Sequence changes in a minibinder against a TIGR00725 family protein

The target is a TIGR00725 family protein from Frankiaceae.

Target sequence: MSWPAGVDANFARVQIGVVGPGAAEATPARYELARQVGNLLARAGALVICGGLGGVMEGVARGAHEAGGLCVGIVPGHDRGAANRYLSAVVCSGIGEKRNEMVVDSSDALVVIGGNEGTVNEVLLAKKHGVAAFGLDCAPVVTGGRRLDAVVIVDEPAQAVARAVATAHAGVRRKG

Starting binder sequence: SIEHWSRKDLKEFKALVALMMEALKEDYEEQKAKGGSEAQLNRIRAAYEQSKARYEELKRLLA

Predicted structure:
Amino acid sequence: MSWPAGVDANFARVQIGVVGPGAAEATPARYELARQVGNLLARAGALVICGGLGGVMEGVARGAHEAGGLCVGIVPGHDRGAANRYLSAVVCSGIGEKRNEMVVDSSDALVVIGGNEGTVNEVLLAKKHGVAAFGLDCAPVVTGGRRLDAVVIVDEPAQAVARAVATAHAGVRRKG
Amino acid sequence: SIEHWSRKDLKEFKALVALMMEALKEDYEEQKAKGGSEAQLNRIRAAYEQSKARYEELKRLLA
Repeated sequence: MSWPAGVDANFARVQIGVVGPGAAEATPARYELARQVGNLLARAGALVICGGLGGVMEGVARGAHEAGGLCVGIVPGHDRGAANRYLSAVVCSGIGEKRNEMVVDSSDALVVIGGNEGTVNEVLLAKKHGVAAFGLDCAPVVTGGRRLDAVVIVDEPAQAVARAVATAHAGVRRKG
Repeated sequence: SIEHWSRKDLKEFKALVALMMEALKEDYEEQKAKGGSEAQLNRIRAAYEQSKARYEELKRLLA
């Protein structure tokens, strides 16, 4: 395959959402996966979007912070004090759980870490809105006895990040 | 700048960039086959060239 020569590298940041269990349900292993994902996303030059609270959301914000990158948290309430300590910016949505739609819709692609009831809802929302989702340590989505092709399961943090960032640059999923 | 990163971190980032290049090649071919716009194909191409330039820099730093 032949690529054209010479391209200006001054592109807008892609926005990658990361979703997963909160503080009550996140395991240490999933927290560490989130931290690795955040670090890699920051190194890749992405802006990280998350729900701003604990668990996976905190892990990813921490990883991005440690790599000198940016992470924006969209919290459900009115109080910035509810947000984890690693965010670059906090948006107080004030709309409760509906803020999960803001996380998904603010994302060019999604990385999903773990699988709980809330994570399934975000994956289904991503599918509905045409946002590609790549899953680490999560089960395939099954509803009504049928497996949905709503999330692409990957084995390693680097694969999830590479796929999400590549899809974001493609721009296809945002038109969905 | 990445020149001050540990050798371990540079190797890990080089592996990530290689994966990004492969994913971008696949996305380009998929969008081309679907009749993607020239603007879209150019965005993918630009992202690939940026990743390739980064990959070559990492090769030099690890040499």

All structures and binding effects described here are computed predictions rather than measurements.

Trial 1. Carrying Q to A at position 40 and S to Y at position 51, the binder is essentially unchanged in predicted binding relative to the starting design, which serves as the baseline. Both positions lie in helix 2. Binder Q40 loses its hydrogen bond to the backbone of target A170, and binder Q31 leaves target V172, while the new tyrosine packs against and hydrogen bonds to target H169. Gains and losses may cancel, and neither change is kept.

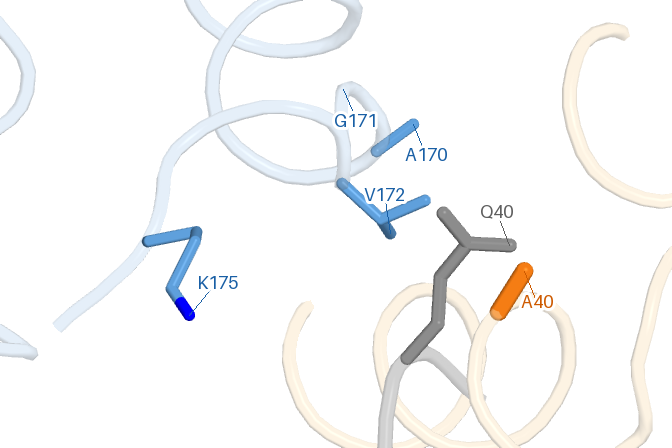
Q to A at binder position 40 near target A170, G171, V172 and K175, with the old side chain gray, the new one orange and target residues blue. The close-ups each come from a single predicted structure, whose polar contacts are dashed; the text follows the consensus of the predictions, so the two can differ.

Trial 2. The variant with W to I at position 5 and E to K at position 12 is predicted to engage the target far less strongly than the baseline does. In the baseline, binder W5, in a loop, rests against target R43, and binder E12, in helix 1, grazes it. The variant cannot be placed reliably. Removing an aromatic ring from beside the arginine and adding a positive charge nearby could both contribute, and the pair is dropped.

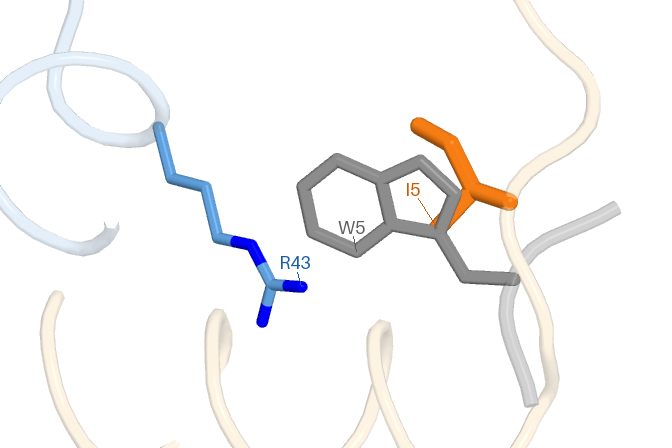
W to I at binder position 5, beside target R43.

Trial 3. It seems from the model that the variant with K to R at position 25 and Q to P at position 50 binds less strongly than the baseline. Binder K25, in helix 1, lies against target M1, and binder Q50 brushes target A9 and F11; neither replacement holds a steady contact. Proline lacks a backbone amide hydrogen and may also disturb helix 2. The baseline stands.

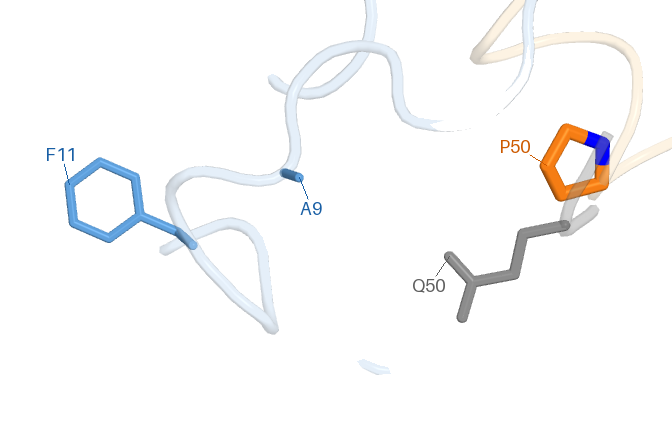
Q to P at binder position 50, with target A9 and F11.

Trial 4. Carrying D to P at position 9 and E to I at position 49, the binder is greatly impaired in predicted binding. In the baseline, binder D9 forms a salt bridge with target R43, and binder E49, in helix 2, touches target V7. No dependable binding mode emerges for the variant, which is discarded. Proline removes the charge and may distort helix 1, but its effect cannot be separated from that of the isoleucine.

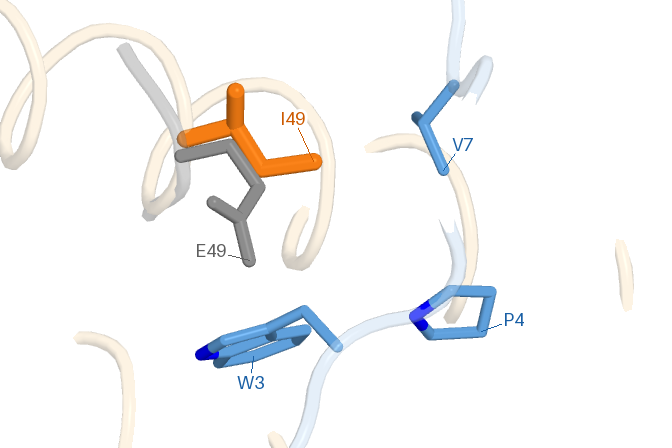
E to I at binder position 49, with target W3, P4 and V7.

Trial 5. The variant with E to K at position 12 and I to P at position 44 is computed to engage the target far less strongly than the baseline does. Binder I44 ordinarily sits against target A170, but the variant's placement is uncertain. Proline could kink helix 2, and lysine could repel target R43. K12 has now appeared in two large losses, though never alone. Neither change is retained.

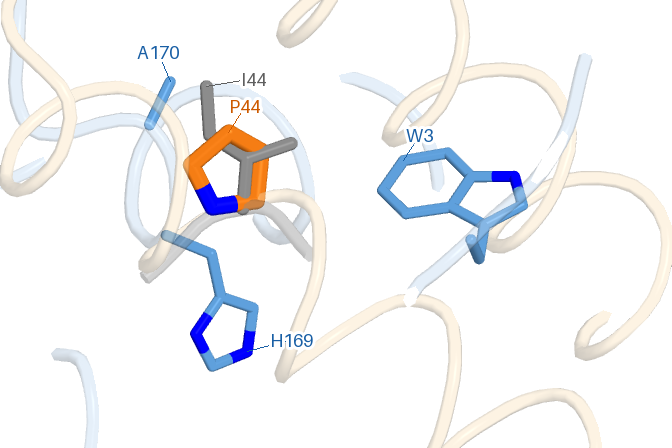
I to P at binder position 44 near target W3, H169 and A170, with the variant superimposed on the earlier design's pose.

Trial 6. The variant with D to E at position 9 and Q to R at position 40 appears, as modelled, to bind less strongly than the baseline. Although still acidic, binder E9 only grazes target R43 and makes no salt bridge. Binder R40 trades the hydrogen bond to the target A170 backbone for a glancing contact with target V172. The binder shifts, and its L19 and Q31 leave target Q159 and V172, respectively. These losses plausibly add up, and the baseline stays.

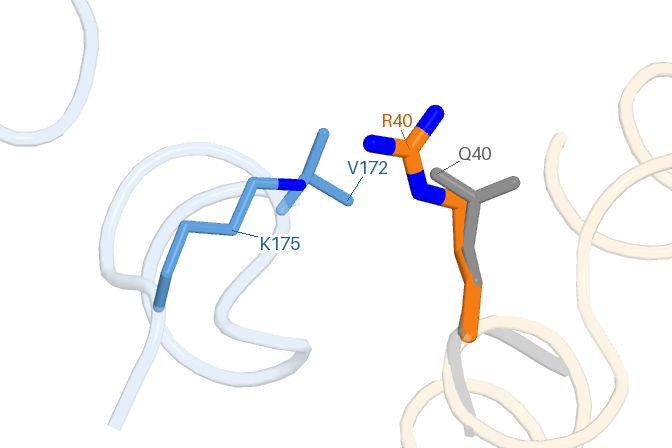
Q to R at binder position 40 near target V172 and K175, with the old binder superimposed on the new pose.

Trial 7. Carrying L to E at position 19 and R to K at position 45, the binder is severely impaired in predicted binding. In the baseline, binder L19, in helix 1, covers target A158 and Q159, and binder R45, in helix 2, meets target P4. The variant finds no convincing position and is set aside. Burying a carboxylate in place of leucine would be costly, making this the likelier cause, although the milder lysine change is not excluded.

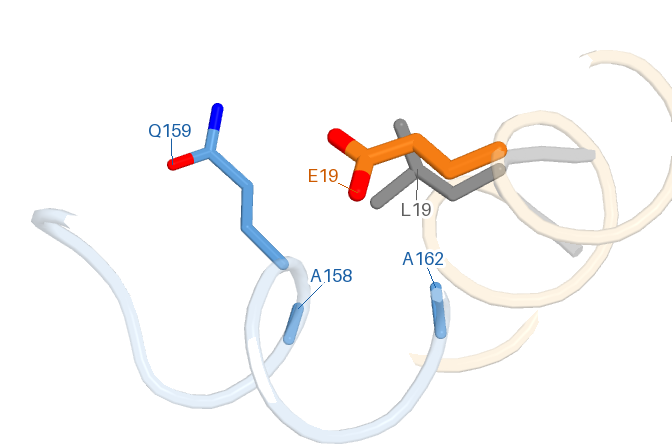
L to E at binder position 19, with target A158, Q159 and A162.

Trial 8. The variant with D to T at position 27 and A to S at position 46 is predicted to engage the target far more strongly than the baseline does. Binder position 27, in helix 1, moves its contact from target A170 to A166, while position 46, in helix 2, releases target V7. Binder L24 now reaches target H169, binder Q40 packs against target A170, and the binder's own R43 hydrogen bonds to the backbone of target H169. Binder L16 loses target V161 and A162. Uncharged threonine may suit this alanine-rich surface better than aspartate, but neither change is tested alone. Both enter the new baseline.

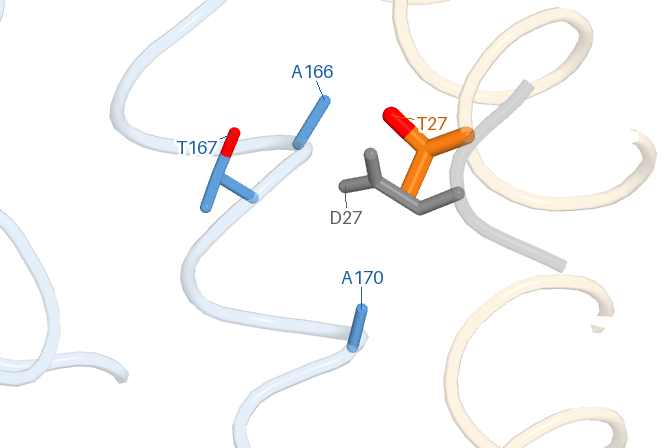
D to T at binder position 27, with target A166, T167 and A170.

Trial 9. It seems from the prediction that the variant with L to K at position 16 and A to S at position 23 binds far less strongly than the new baseline. Along helix 1, binder L16 contacts target L40 and A158, and binder A23 contacts target A162 and R163. The variant has no reliable bound arrangement, probably because a charge and a hydroxyl are poorly accommodated on this largely nonpolar surface. Both changes are rejected.

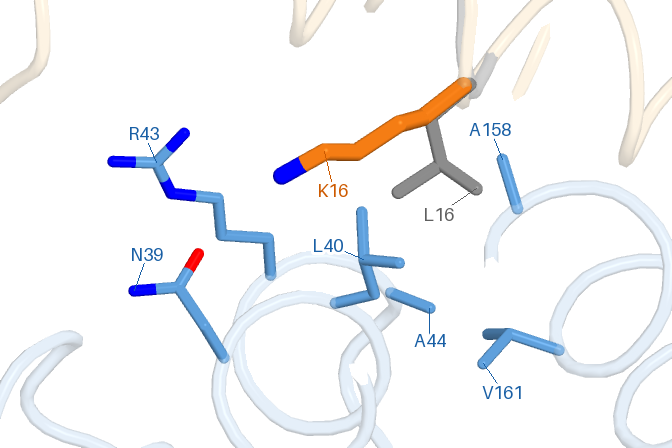
L to K at binder position 16 near target L40, A44, A158 and V161, with the variant superimposed on the earlier design's pose.

Trial 10. Carrying A to V at position 23 and Q to N at position 40, the binder is greatly impaired in computed binding. Binder V23 meets target A166 instead of A162 and R163, and the shorter N40 loses both the hydrogen bond and the packing with target A170. The binder shifts, gaining contacts through its D9 and L16, while its M20, L24 and T27 part from target A44, H169 and A166, respectively. Crowding by valine, the missing hydrogen bond, or both may be responsible. The baseline is retained.

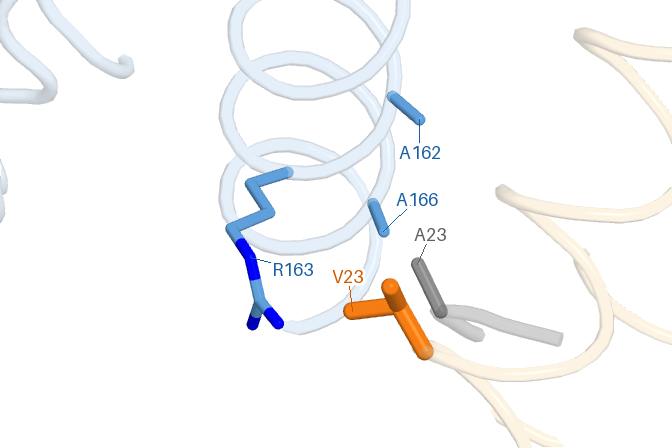
A to V at binder position 23, with target A162, R163 and A166.

Trial 11. The variant with A to F at position 23 and Q to E at position 31 is expected to engage the target far less strongly than the baseline does. Binder F23 keeps target R163 but not A162, and binder E31 lacks the glutamine's contact with target A170. The binder again moves, its L16 gaining target V161 and its T27 losing target A166. This suggests limited room at position 23, though the added charge may also matter. Neither change is kept.

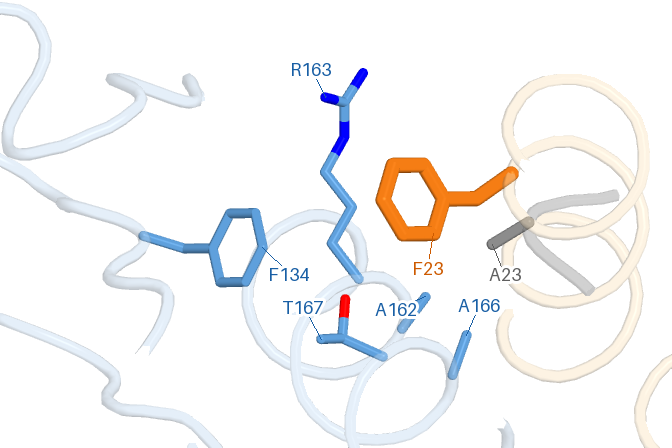
A to F at binder position 23, with target F134, A162, R163, A166 and T167.

Trial 12. The variant with Q to F at position 31 and R to K at position 43 appears in the model to bind far less strongly than the baseline. Binder F31 preserves the contact with target A170. Binder R43, in helix 2, hydrogen bonds to the backbone of target H169 and G171 despite the nearby positive charge of target R174, whereas lysine only skims that stretch. Binder L16 and T27 also lose target A158 and A166, respectively. Arginine's multiple hydrogen bond donors may be important here, although the phenylalanine could share the blame. The pair is dropped.

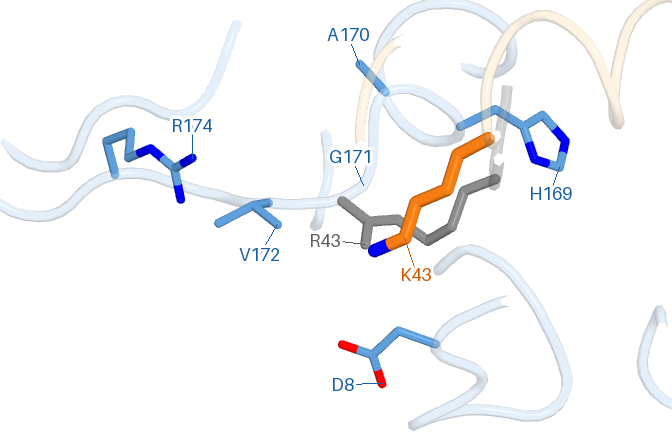
R to K at binder position 43, with target H169, G171, V172 and R174.

Trial 13. Carrying W to Y at position 5 and I to F at position 44, the binder is severely impaired in predicted binding. The original residues rest on target R43 and A170, respectively, and both replacements could in principle make similar contacts. The variant cannot be positioned with confidence, so contacts do not explain the loss. The baseline stands.

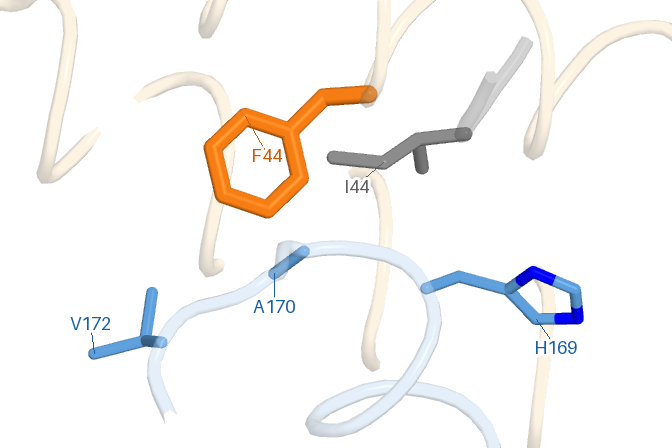
I to F at binder position 44, with target H169, A170 and V172.

Trial 14. The variant with D to E at position 9 and L to F at position 16 is predicted to engage the target more strongly than the baseline does. Where binder L16 reaches target L40 and A158, the phenylalanine also reaches target A44, V161 and A162. Binder E9 gives up the salt bridge to target R43 and has no steady contact. Fuller occupation of the hydrophobic patch is the probable source of the gain, although F16 is not tested alone. Both changes join the baseline.

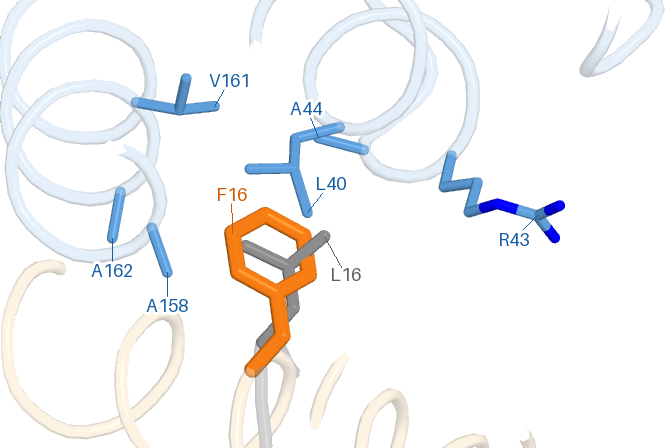
L to F at binder position 16, with target L40, R43, A44, A158, V161 and A162.

Trial 15. It seems from the model that the variant with T to V at position 27 and I to V at position 44 binds about as strongly as the baseline. Binder V27 keeps target A166 and adds T167, binder V44 keeps target H169 and A170, and binder Q40 no longer packs against target A170. The threonine hydroxyl thus appears dispensable, at least in this pairing. The changes are not carried forward.

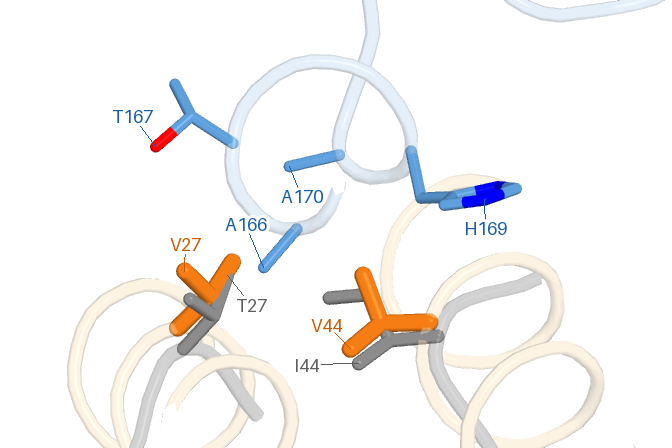
T to V at binder position 27 and I to V at position 44, with target A166, T167, H169 and A170.

Trial 16. Carrying A to I at position 23 and I to T at position 44, the binder is greatly impaired in predicted binding. Binder I23 touches target R163 and A166 as well as A162, while binder T44 keeps target A170 but loses H169. The binder shifts: its L19 slides from target A158 to A162, its F13 replaces its M20 against target A44, and its L24 leaves target H169. Bulk at position 23 again seems to displace helix 1, and the polar threonine may add to the cost. Neither change is kept.

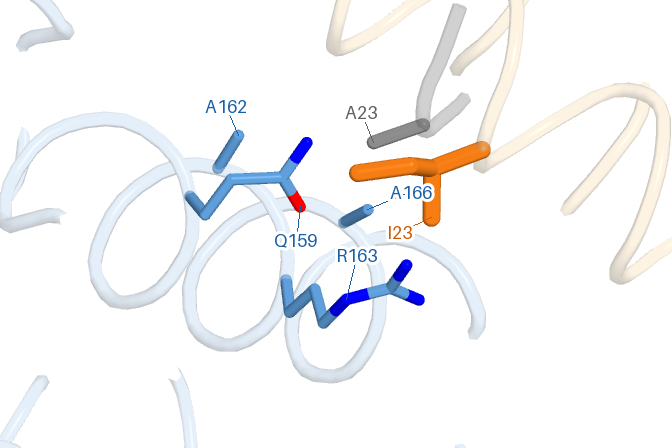
A to I at binder position 23, with target Q159, A162, R163 and A166.

The best design overall comes from trial 14 and carries D to E at position 9, L to F at position 16, D to T at position 27 and A to S at position 46. It is predicted to bind far more strongly than the starting design, and its interface is modelled with confidence.

Final binder sequence: SIEHWSRKELKEFKAFVALMMEALKETYEEQKAKGGSEAQLNRIRSAYEQSKARYEELKRLLA

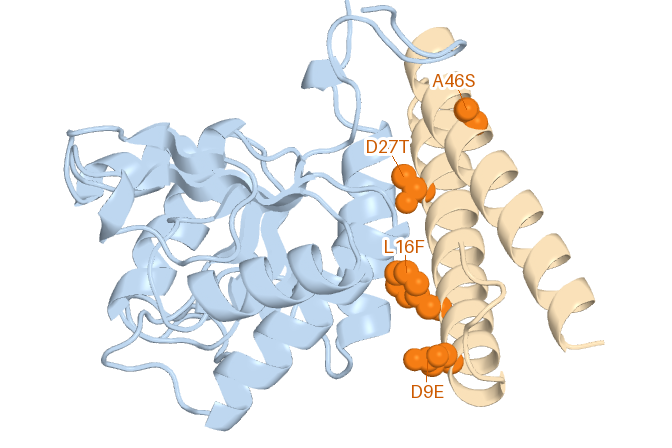
The whole final complex, with the target pale blue, the binder pale orange and the side chains that differ from the start as orange spheres.

The predictions favor a largely nonpolar face on binder helix 1. This means a large hydrophobic residue such as phenylalanine at position 16, set among target L40, A44, A158, V161 and A162, with binder L19, M20 and L24 continuing along the target helix to H169. Binder position 23 appears to need alanine, since every larger hydrophobic residue tried accompanies a shifted binder and a large loss, and the serine variant also fares poorly. A small uncharged residue, threonine or valine, suits binder position 27 over target A166. Binder W5 and F13 lie against target R43, while the salt bridge to that arginine appears expendable.

On binder helix 2, the predictions favor glutamine at position 40 and arginine at position 43, which hydrogen bond to the target backbone from H169 to G171, together with isoleucine or valine at position 44. They disfavor prolines in the binder's helices, charges at its positions 16 and 19, lysine at position 12 and added bulk at position 23. Because every trial pairs two changes, these preferences for individual positions remain inferences.